# Editing a nanobody against signal peptidase I

The starting design is a nanobody that lays its CDR3 loop along a strand of signal peptidase I from Bacteroidia and rests its CDR2 on a neighbouring helix. All structures and binding changes here are computed predictions, not observations.

Target: MSQLSPDNYRLILEELLLKKNPVKVSVRGMSMFPMLMKDDLVIVSPTNYQELKKGDIVVFEKNDTLVAHRLLDKQDGFLLTRGDGNRCADQALAYEKVKGKVSQVVKSRWKIAKYATRKPGRILAYTGTLTGPLFWASGIIAYKLVLLFRRLKTHNP

Starting design: QVQLVESGGGLVQTGGSLRLSCAASGRTISTYNVGWFRQAPGKEREFVSSISKNGDYIFYANSVKGRFTISRDNAKNTVYLQMNSLKAEDTAVYYCAADRIGLYEPALPELYDYWGQGTQVTVSS

Structure prediction before any mutation:
């Protein structure tokens, strides 16, 4: 998330989504590696419990941050989610914590991101017990290579 | 589709005032969030101020709070930046930028799809 006042931005996100307005967001972190990577630009759109389907990327609040993870299952007002690059599923998520879903990737350095909200990305909701550990391991390697390349280019950003 | 043209820049002495205009054409500015950014020679483009399409959310960079005021006049299809108490460090090319979709972080220039050509502001002693 931004270094700006995150509480103010969170309230703005909620208000816009309640008014049925989509919101453009920059991705932070690597939990959705390889489908979404840092600095990818996505559209977060309003949603409701009935419209949410397995394979959607759900945006929710966890530990004072906004998280975007793949929906694996829903039952009785609760969601089971996992980051595409995480080994394990998240704890069950009450639907009331959902802010929206990722409806589109509008900009990315990587062509794979266009599939994040489509097949084959949605298939990761079904294969996560196998693909999650693999993407977690390869994501760590990719992250370390990025850090190495930044050091070889030398200077602090 | 929207086209943005900045105007109102120029040379002004320290402590002076200028009002920049961002005139929109092709589309009404009323459906766009608008941000002002500036870029001094040899520096990265930095956020100055933003106003949401409804006017509900206004943000300022800390360096300009209390001195700059952003406003919109949808009838004139224009967004303004009133710059008071100008300092030498305010010298830069000022750009307006617009985007139709709500912006989670309006200070990030990469979120804006449309940009003007810029107007030079020079503050001298």
């Amino acid at each position: 998330m931004s270094q700006l006042s995150p509480d103010n931005y969170r309230l703005i996100l909620e208000e816009l989504l309640l008014k049925k307005n989509p919101v453009k967001v920059s991705v932070r972190g690597m939990s959705m590696f390889p489908m979404l990577m840092k600095d990818d630009l996505v559209i977060v759109s309003p949603t409701n419990y009935q419209e949410l389907k397995k394979g959607d990327i759900v945006v929710f609040e966890k530990n004072d941050t906004l998280v975007a993870h793949r929906l694996l299952d829903k039952q009785d007002g609760f969601l089971l989610t996992r980051g595409d690059g995480n080994r394990c599923a998240d704890q069950a998520l009450a639907y009331e914590k959902v802010k929206g879903k990722v409806s589109q990737v509008v900009k990315s350095r990587w062509k794979i991101a266009k599939y994040a909200t489509r097949k084959p990305g949605r298939i990761l909701a079904y294969t996560g017990t196998l693909t999650g550990p693999l993407f977690w391991a390869s994501g760590i390697i990719a992250y370390k290579l990025v850090l190495l390349f930044r050091r070889l280019k030398t200077h602090n950003p | 589709q929207v086209q943005l043209v900045e105007s109102g820049g120029g040379l002004v002495q320290t402590g002076g005032s200028l009002r920049l205009s961002c005139a929109a054409s092709g589309r009404t500015i009323s459906t766009y969030n608008v941000g002002w950014f500036r870029q001094a020679p040899g520096k990265e483009r930095e956020f100055v101020s933003s106003i949401s399409k409804n006017g509900d959310y206004i943000f300022y960079a800390n360096s300009v709070k209390g001195r700059f005021t952003i406003s919109r006049d949808n009838a004139k299809n224009t967004v303004y930046l009133q710059m008071n108490s100008l300092k030498a460090e305010d010298t830069a090319v000022y750009y307006c930028a617009a985007d139709r979709i709500g912006l989670y972080e309006p200070a990030l220039p990469e979120l804006y799809d449309y940009w003007g050509q810029g107007t030079q502001v020079t503050v001298s002693s």

Numbering runs sequentially along each chain, without an antibody scheme. Target K24 is the hub: it forms salt bridges with binder D99 and D113 and hydrogen bonds with the backbone of binder G102, Y104 and L111. On the helix, binder Y57 and F59 cover target I12, while binder F59, Y104, E105 and P106 gather around target Y9.

Each mutant is made from the running best, initially this design, and compared with it.

## Y104->F/E105->P

Problem. What follows from removing a hydroxyl and replacing an acid with proline in CDR3?

Solution. Y104->F/E105->P is expected to hurt badly. Binder Y104 lies against target Y9, R10, L13, V25 and L66, and binder E105 pairs with target R28. Proline cannot keep that salt bridge and restricts the backbone, but the mutant has no reliable placement to reveal the cause.

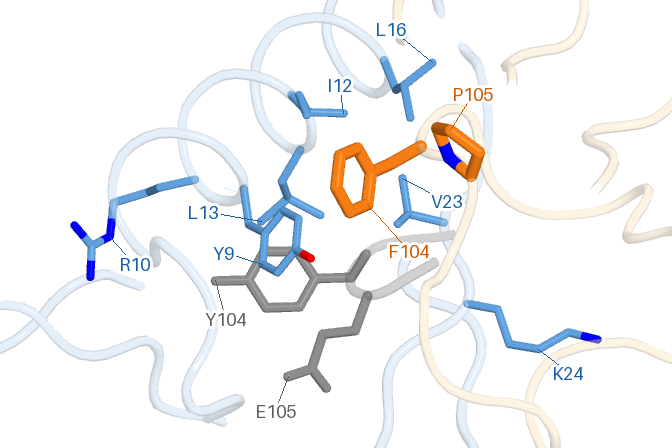
Y104->F/E105->P is overlaid on the earlier pose, with old side chains gray, new ones orange and target residues, including Y9, R10 and L13, blue. Each close-up shows one of several predicted models, with close polar atoms joined by dashes; the text follows the consensus of the predictions, so the two can differ.

## F59->T/E105->H/P106->W

Problem. How does the design respond when these neighbours of target Y9 change together?

Solution. F59->T/E105->H/P106->W is expected to be a much weaker binder. Its position is uncertain. Threonine offers target Y9 and I12 less surface than phenylalanine, and tryptophan needs far more room than proline, so disturbed helix packing is plausible.

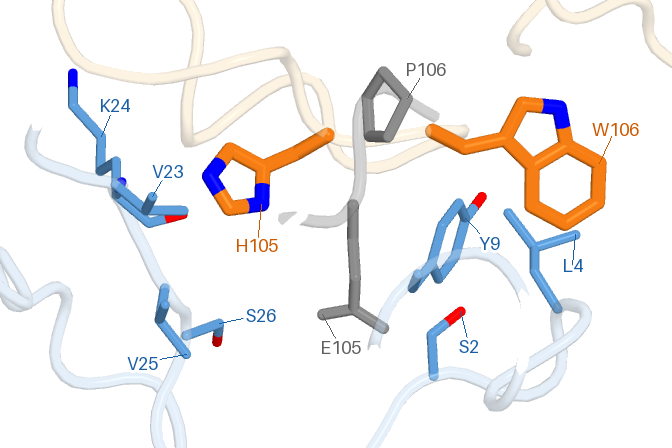
E105->H/P106->W is overlaid on the earlier pose near target L4, Y9 and S26.

## D99->E/P106->D/E110->L

Problem. What does rearranging the acidic residues of CDR3 do?

Solution. D99->E/P106->D/E110->L is expected to hurt greatly. No dependable pose emerges. The longer acid at binder 99 may meet target K24 awkwardly, and aspartate at 106 puts charge where proline lay against target Y9. Neither effect is isolated.

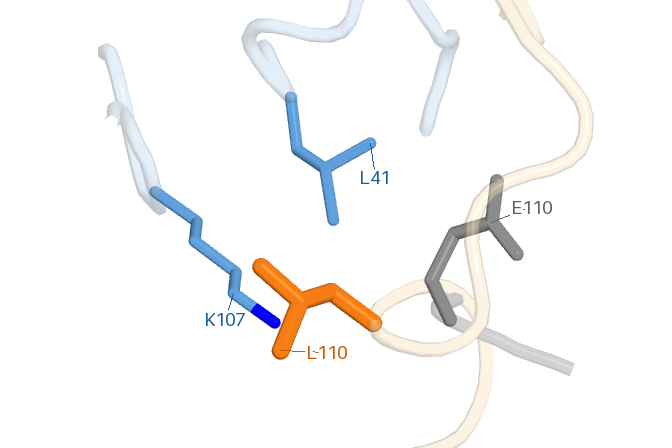
E110->L is overlaid on the earlier pose beside target L41 and K107.

## L103->Y/L108->G

Problem. One CDR3 leucine becomes aromatic and another loses its side chain. With what result?

Solution. L103->Y/L108->G is expected to be a far weaker binder. Binder L103 rests on target K24, while binder L108 only grazes target S26 and R28. These modest contacts do not explain why the mutant lacks a convincing pose.

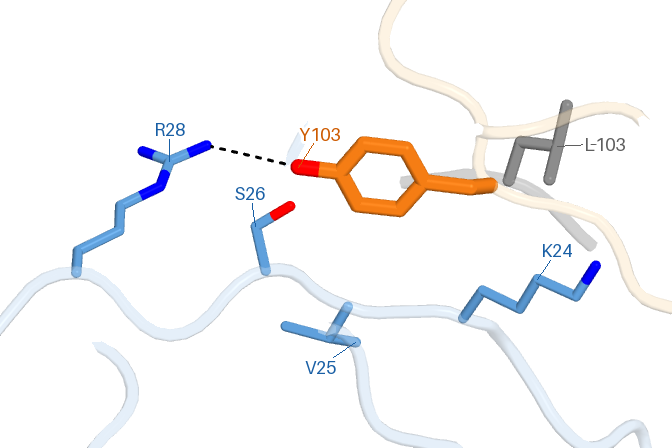
L103->Y appears beside target K24, S26 and R28.

## F59->M/P106->R/L111->K

Problem. How do methionine and basic side chains fare at these nonpolar positions?

Solution. F59->M/P106->R/L111->K is expected to hurt severely. Binder L111 packs against target L41 and K24, so a lysine there could bring like charges together. That remains an inference, since the mutant cannot be placed confidently and the other edits alter neighbours of target Y9.

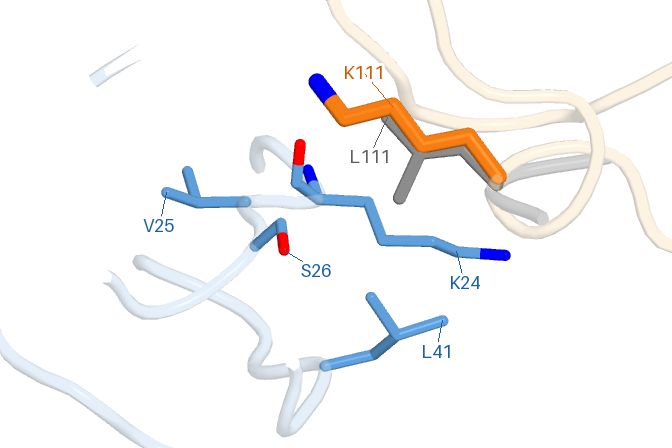
L111->K is overlaid on the earlier pose near target K24 and L41.

## F59->G/I101->L/L103->V

Problem. What happens when a CDR2 ring goes and aliphatic CDR3 residues change shape?

Solution. With F59->G/I101->L/L103->V, the nanobody is expected to be a much weaker binder. Its pose is unresolved. Glycine removes the ring covering target Y9 and I12, and leucine, branching differently from isoleucine, may fit less neatly among target P22, V23, K24 and I43.

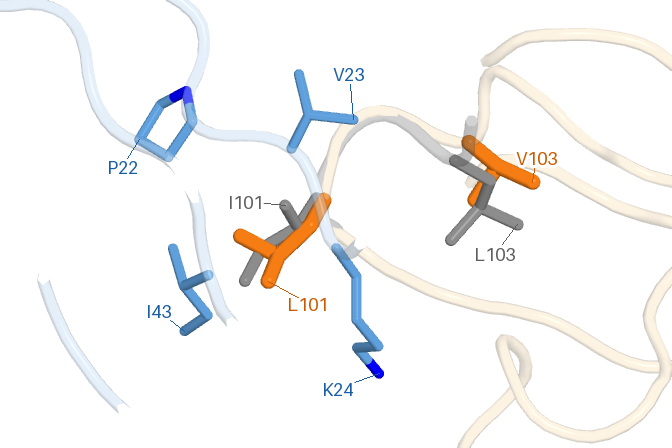
I101->L/L103->V is shown with target P22, V23, K24 and I43.

## D99->P/E110->L

Problem. What comes of making these CDR3 acids nonpolar?

Solution. D99->P/E110->L is expected to hurt considerably. Binder E110 only brushes target L41, whereas binder D99 has a salt bridge to target K24 that proline cannot make. That loss is a reasonable suspect, though no trustworthy pose supports it and E110->L may contribute.

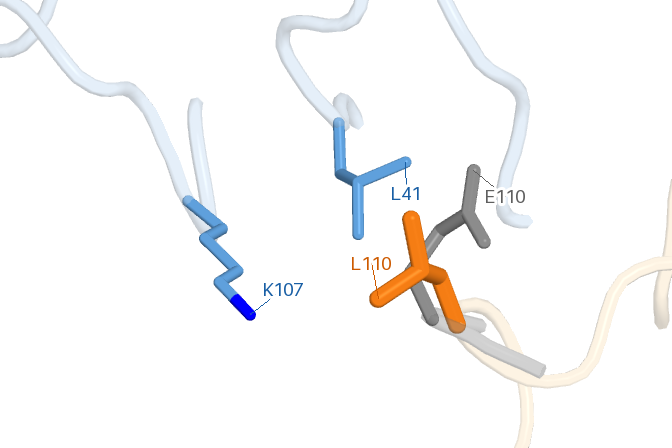
E110->L appears near target L41 and K107.

## Y104->F/E105->F

Problem. How do adjacent phenylalanines fare beside target Y9?

Solution. Y104->F/E105->F is expected to be a far weaker binder. It finds no clear position. A ring at binder 105 gives up the charge pairing with target R28 and might crowd target Y9, but the cause is unsettled.

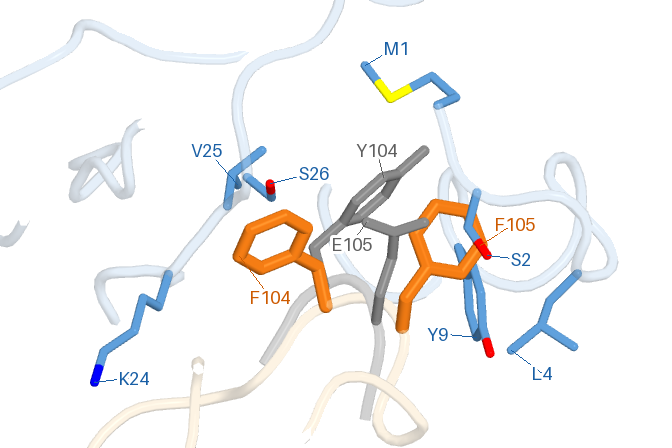
Y104->F/E105->F is overlaid on the earlier pose near target L4, Y9 and K24.

## Y104->E/E105->Y

Problem. What if the binder's tyrosine and glutamate trade places?

Solution. The swap Y104->E/E105->Y is expected to hurt badly. Although the new pose is unreliable, the old one suggests a reason: glutamate would enter a largely nonpolar site lined by target L13, V25 and L66, where burying charge is costly.

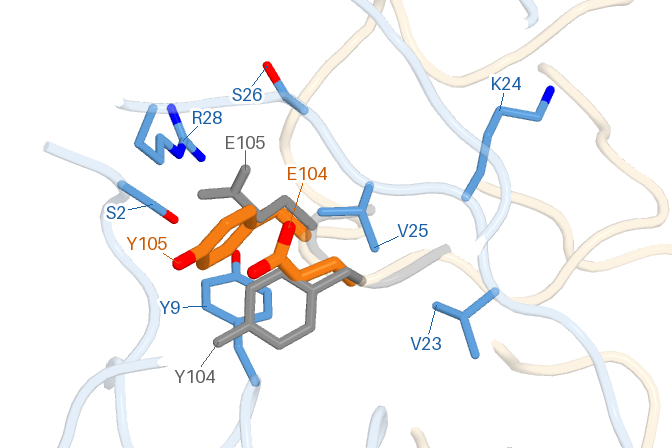
Y104->E/E105->Y is shown with target Y9, V25 and R28.

## L108->F/L111->S

Problem. One leucine grows while another becomes small and polar. What is the net effect?

Solution. L108->F/L111->S is expected to be a much weaker binder. It has no well-defined pose. Serine could keep the backbone hydrogen bond from binder 111 to target K24, but probably loses the leucine's packing against target K24 and L41. The starting design remains the running best.

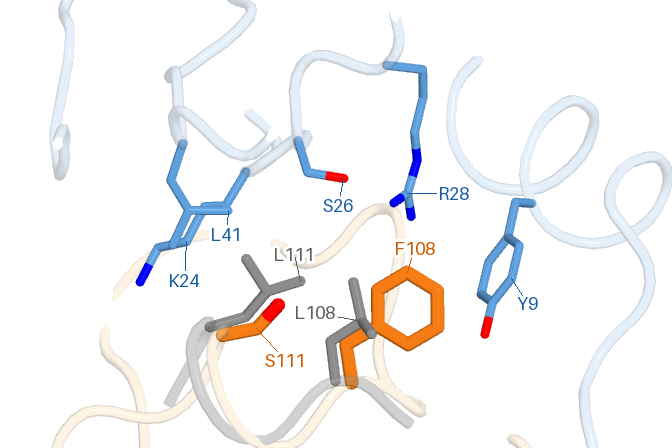
L108->F/L111->S appears with target K24, S26, R28 and L41.

## Y104->W/E105->L/P106->F

Problem. What does a run of large hydrophobic residues do in CDR3?

Solution. Y104->W/E105->L/P106->F is expected to hurt greatly. The original residues all touch target Y9. The added bulk may crowd it, and losing proline may loosen the loop, but the mutant's placement is too uncertain to tell.

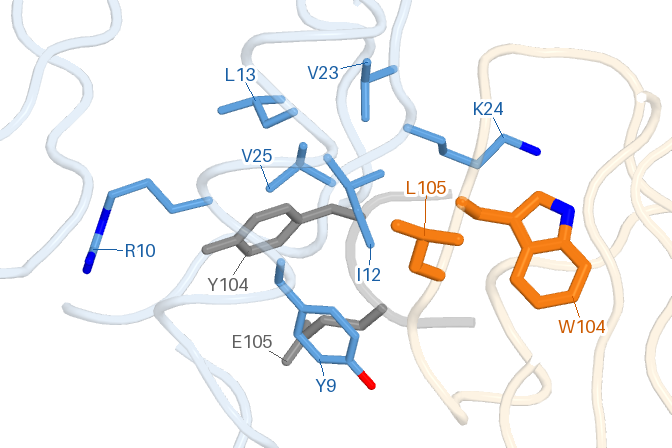
Y104->W/E105->L is overlaid on the earlier pose near target Y9, L13 and V25.

## I58->Y/G102->I/A107->G

Problem. What results from adding a CDR2 tyrosine, replacing one CDR3 glycine and introducing another?

Solution. I58->Y/G102->I/A107->G is expected to be a stronger binder and becomes the running best. Binder I102 keeps the backbone hydrogen bond to target K24 and adds packing against target L16 and N21, plausibly filling space that glycine left empty. Binder Y58 gains a backbone hydrogen bond with target L4, and binder Y57 now packs against target E15. Binder 107 has no lasting contact before or after. No single edit can take the credit.

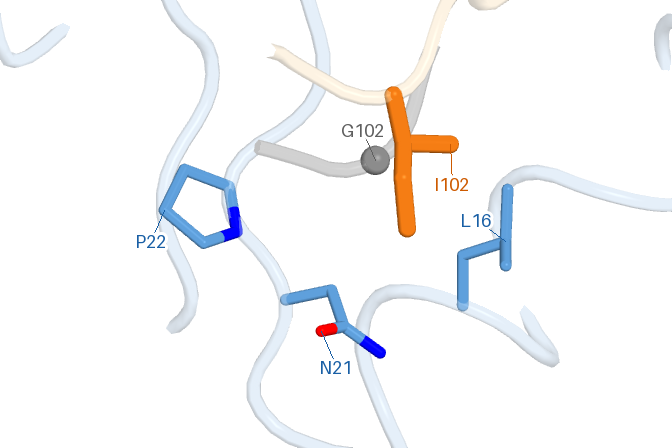
G102->I is shown with target L16, N21 and P22.

## Y58->I/L103->P

Problem. What happens when binder 58 returns to isoleucine and 103 becomes proline?

Solution. Y58->I/L103->P is expected to help, and both edits are carried forward. The contacts do not explain it: binder 58 loses its hydrogen bond with target L4, binder P103 only skims target K24, and binder D56 loses a salt bridge to target K19. Proline may hold the loop in a useful shape between binder 102 and 104, whose backbones bond to the strand.

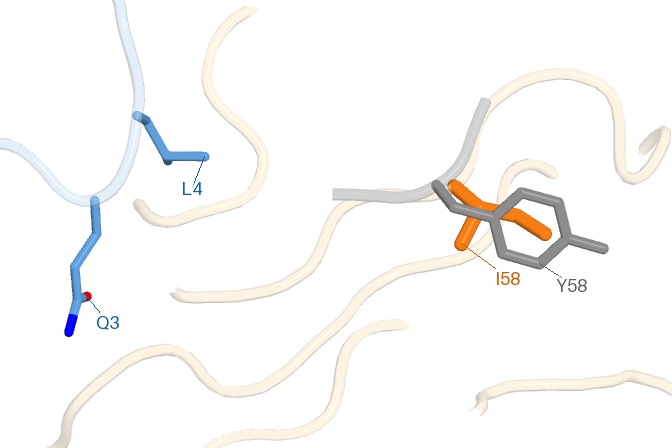
Y58->I appears beside target Q3 and L4.

## Y57->K/E110->P

Problem. How does a lysine facing the helix fare alongside another CDR3 proline?

Solution. Y57->K/E110->P is expected to be a far weaker binder. Binder Y57 lies across target E15 and L16. Lysine might pair with that glutamate, but it lacks the ring's broad surface, and proline at binder 110 could distort the loop. Without a credible pose, either edit may be responsible.

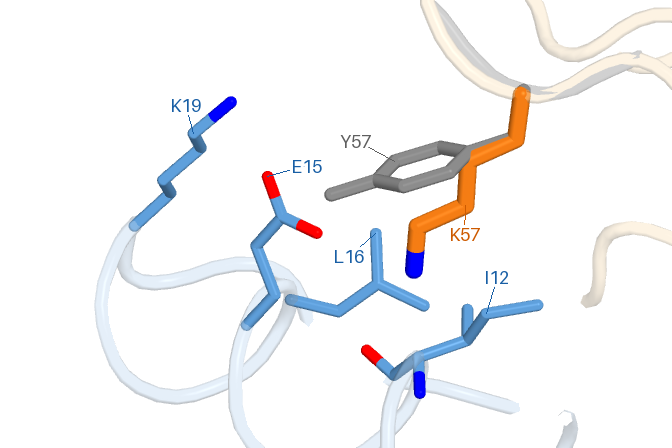
Y57->K is overlaid on the earlier pose near target E15, L16 and K19.

## Y104->F/E105->P

Problem. What do phenylalanine at 104 and proline at 105 do in the running best?

Solution. Here Y104->F/E105->P is expected to help, giving a new running best. The pose shifts. Binder F104 leaves target V25 and L66, keeps target Y9 and L13, and gains target L4, I12 and L16, a nonpolar setting suited to a ring without a hydroxyl. Its backbone bond to target K24 persists. Binder P105 stays against target Y9, without the salt bridge to target R28. Binder F59, D99 and I101 gain packing against target L4, K24 and P22, respectively.

The same pair is expected to hurt badly in the starting design, so its effect depends on the intervening edits. Perhaps binder I102, P103 and G107 prepare the loop for this arrangement.

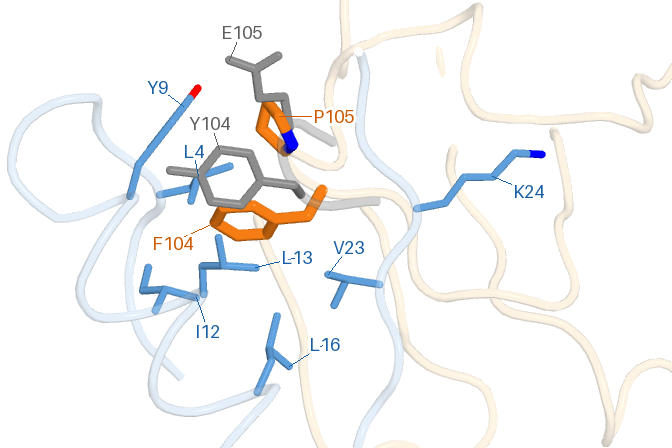
Y104->F/E105->P is shown with target L4, Y9, I12, L13 and L16.

## F104->W/P105->A

Problem. What does a larger ring with a more flexible neighbour do?

Solution. F104->W/P105->A is expected to be a much weaker binder and is dropped. Binder W104 keeps the backbone bond and touches target Y9, L13 and V25, but loses target L4, I12 and L16. Binder A105 still meets target Y9. Binder F59, I101 and I102 lose packing against target L4, P22 and V23, respectively. Tryptophan may be too large for the phenylalanine's site, or alanine may let the loop relax.

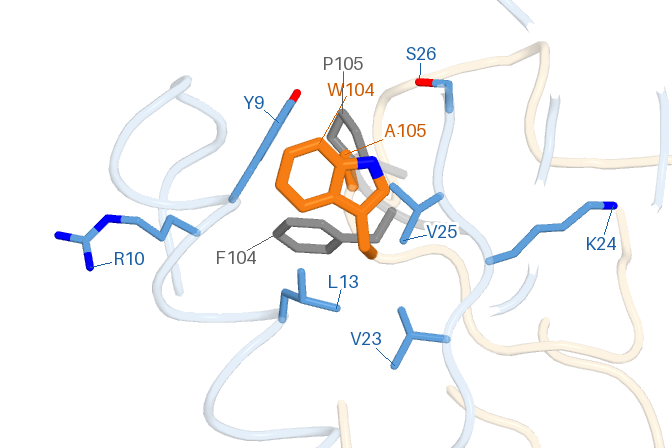
F104->W/P105->A appears with target Y9, L13, K24 and V25.

## I101->V/P103->F/P106->N

Problem. What follows from shortening an isoleucine and replacing these prolines?

Solution. I101->V/P103->F/P106->N is expected to hurt severely, leaving the running best unchanged. The mutant has no secure placement. Valine may underfill the site formed by target P22, V23, K24 and I43, asparagine is a polar replacement for the proline on target L4, and the loop may lose rigidity.

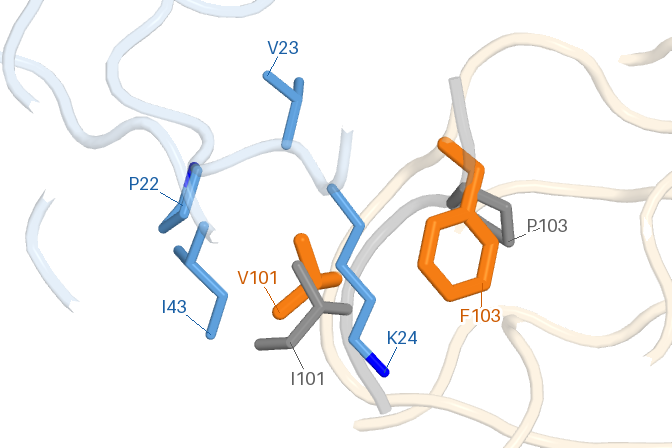
I101->V/P103->F is shown with target P22, V23, K24 and I43.

## G102->I/L103->P/Y104->F/E105->P/A107->G

The overall best carries these edits and is expected to be a much stronger binder than the starting design, with moderate confidence in its predicted interface.

Final design: QVQLVESGGGLVQTGGSLRLSCAASGRTISTYNVGWFRQAPGKEREFVSSISKNGDYIFYANSVKGRFTISRDNAKNTVYLQMNSLKAEDTAVYYCAADRIIPFPPGLPELYDYWGQGTQVTVSS

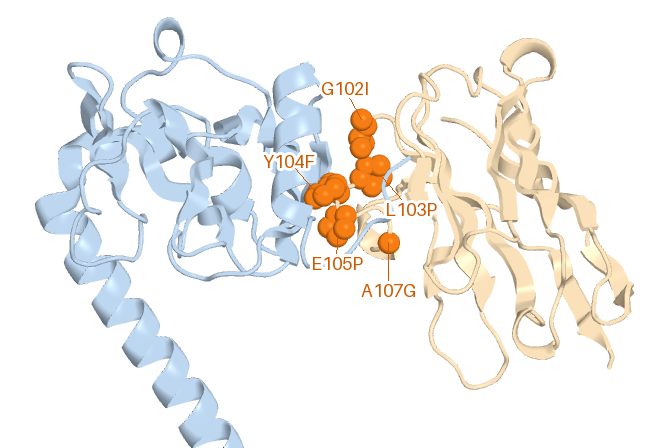
The final complex shows the target in pale blue, the binder in pale orange and side chains that differ from the start as orange spheres.

## What this target wants

The predictions favor a CDR3 anchored on target K24, with aspartates at binder 99 and 113 and backbone hydrogen bonds from 102, 104 and 111. Aliphatic side chains surround that anchor: binder I101 against target V23 and I43, binder I102 against target L16, and binder L111 against target L41.

They also favor covering the hydrophobic face formed by target L4, Y9, I12, L13 and L16, using phenylalanine at binder 104 and aromatic rings at 57 and 59. Prolines at binder 103, 105 and 106 probably shape the loop, although the F104 and P105 pair is favored only with the earlier CDR3 edits present. In that setting, the salt bridge to target R28 is dispensable.

Because edits come in groups, the warnings are tentative. The predictions disfavor mutants that replace binder D99 or I101, remove the rings at 57 or 59, put charge or tryptophan at 104, abandon proline at 106, or make 111 polar.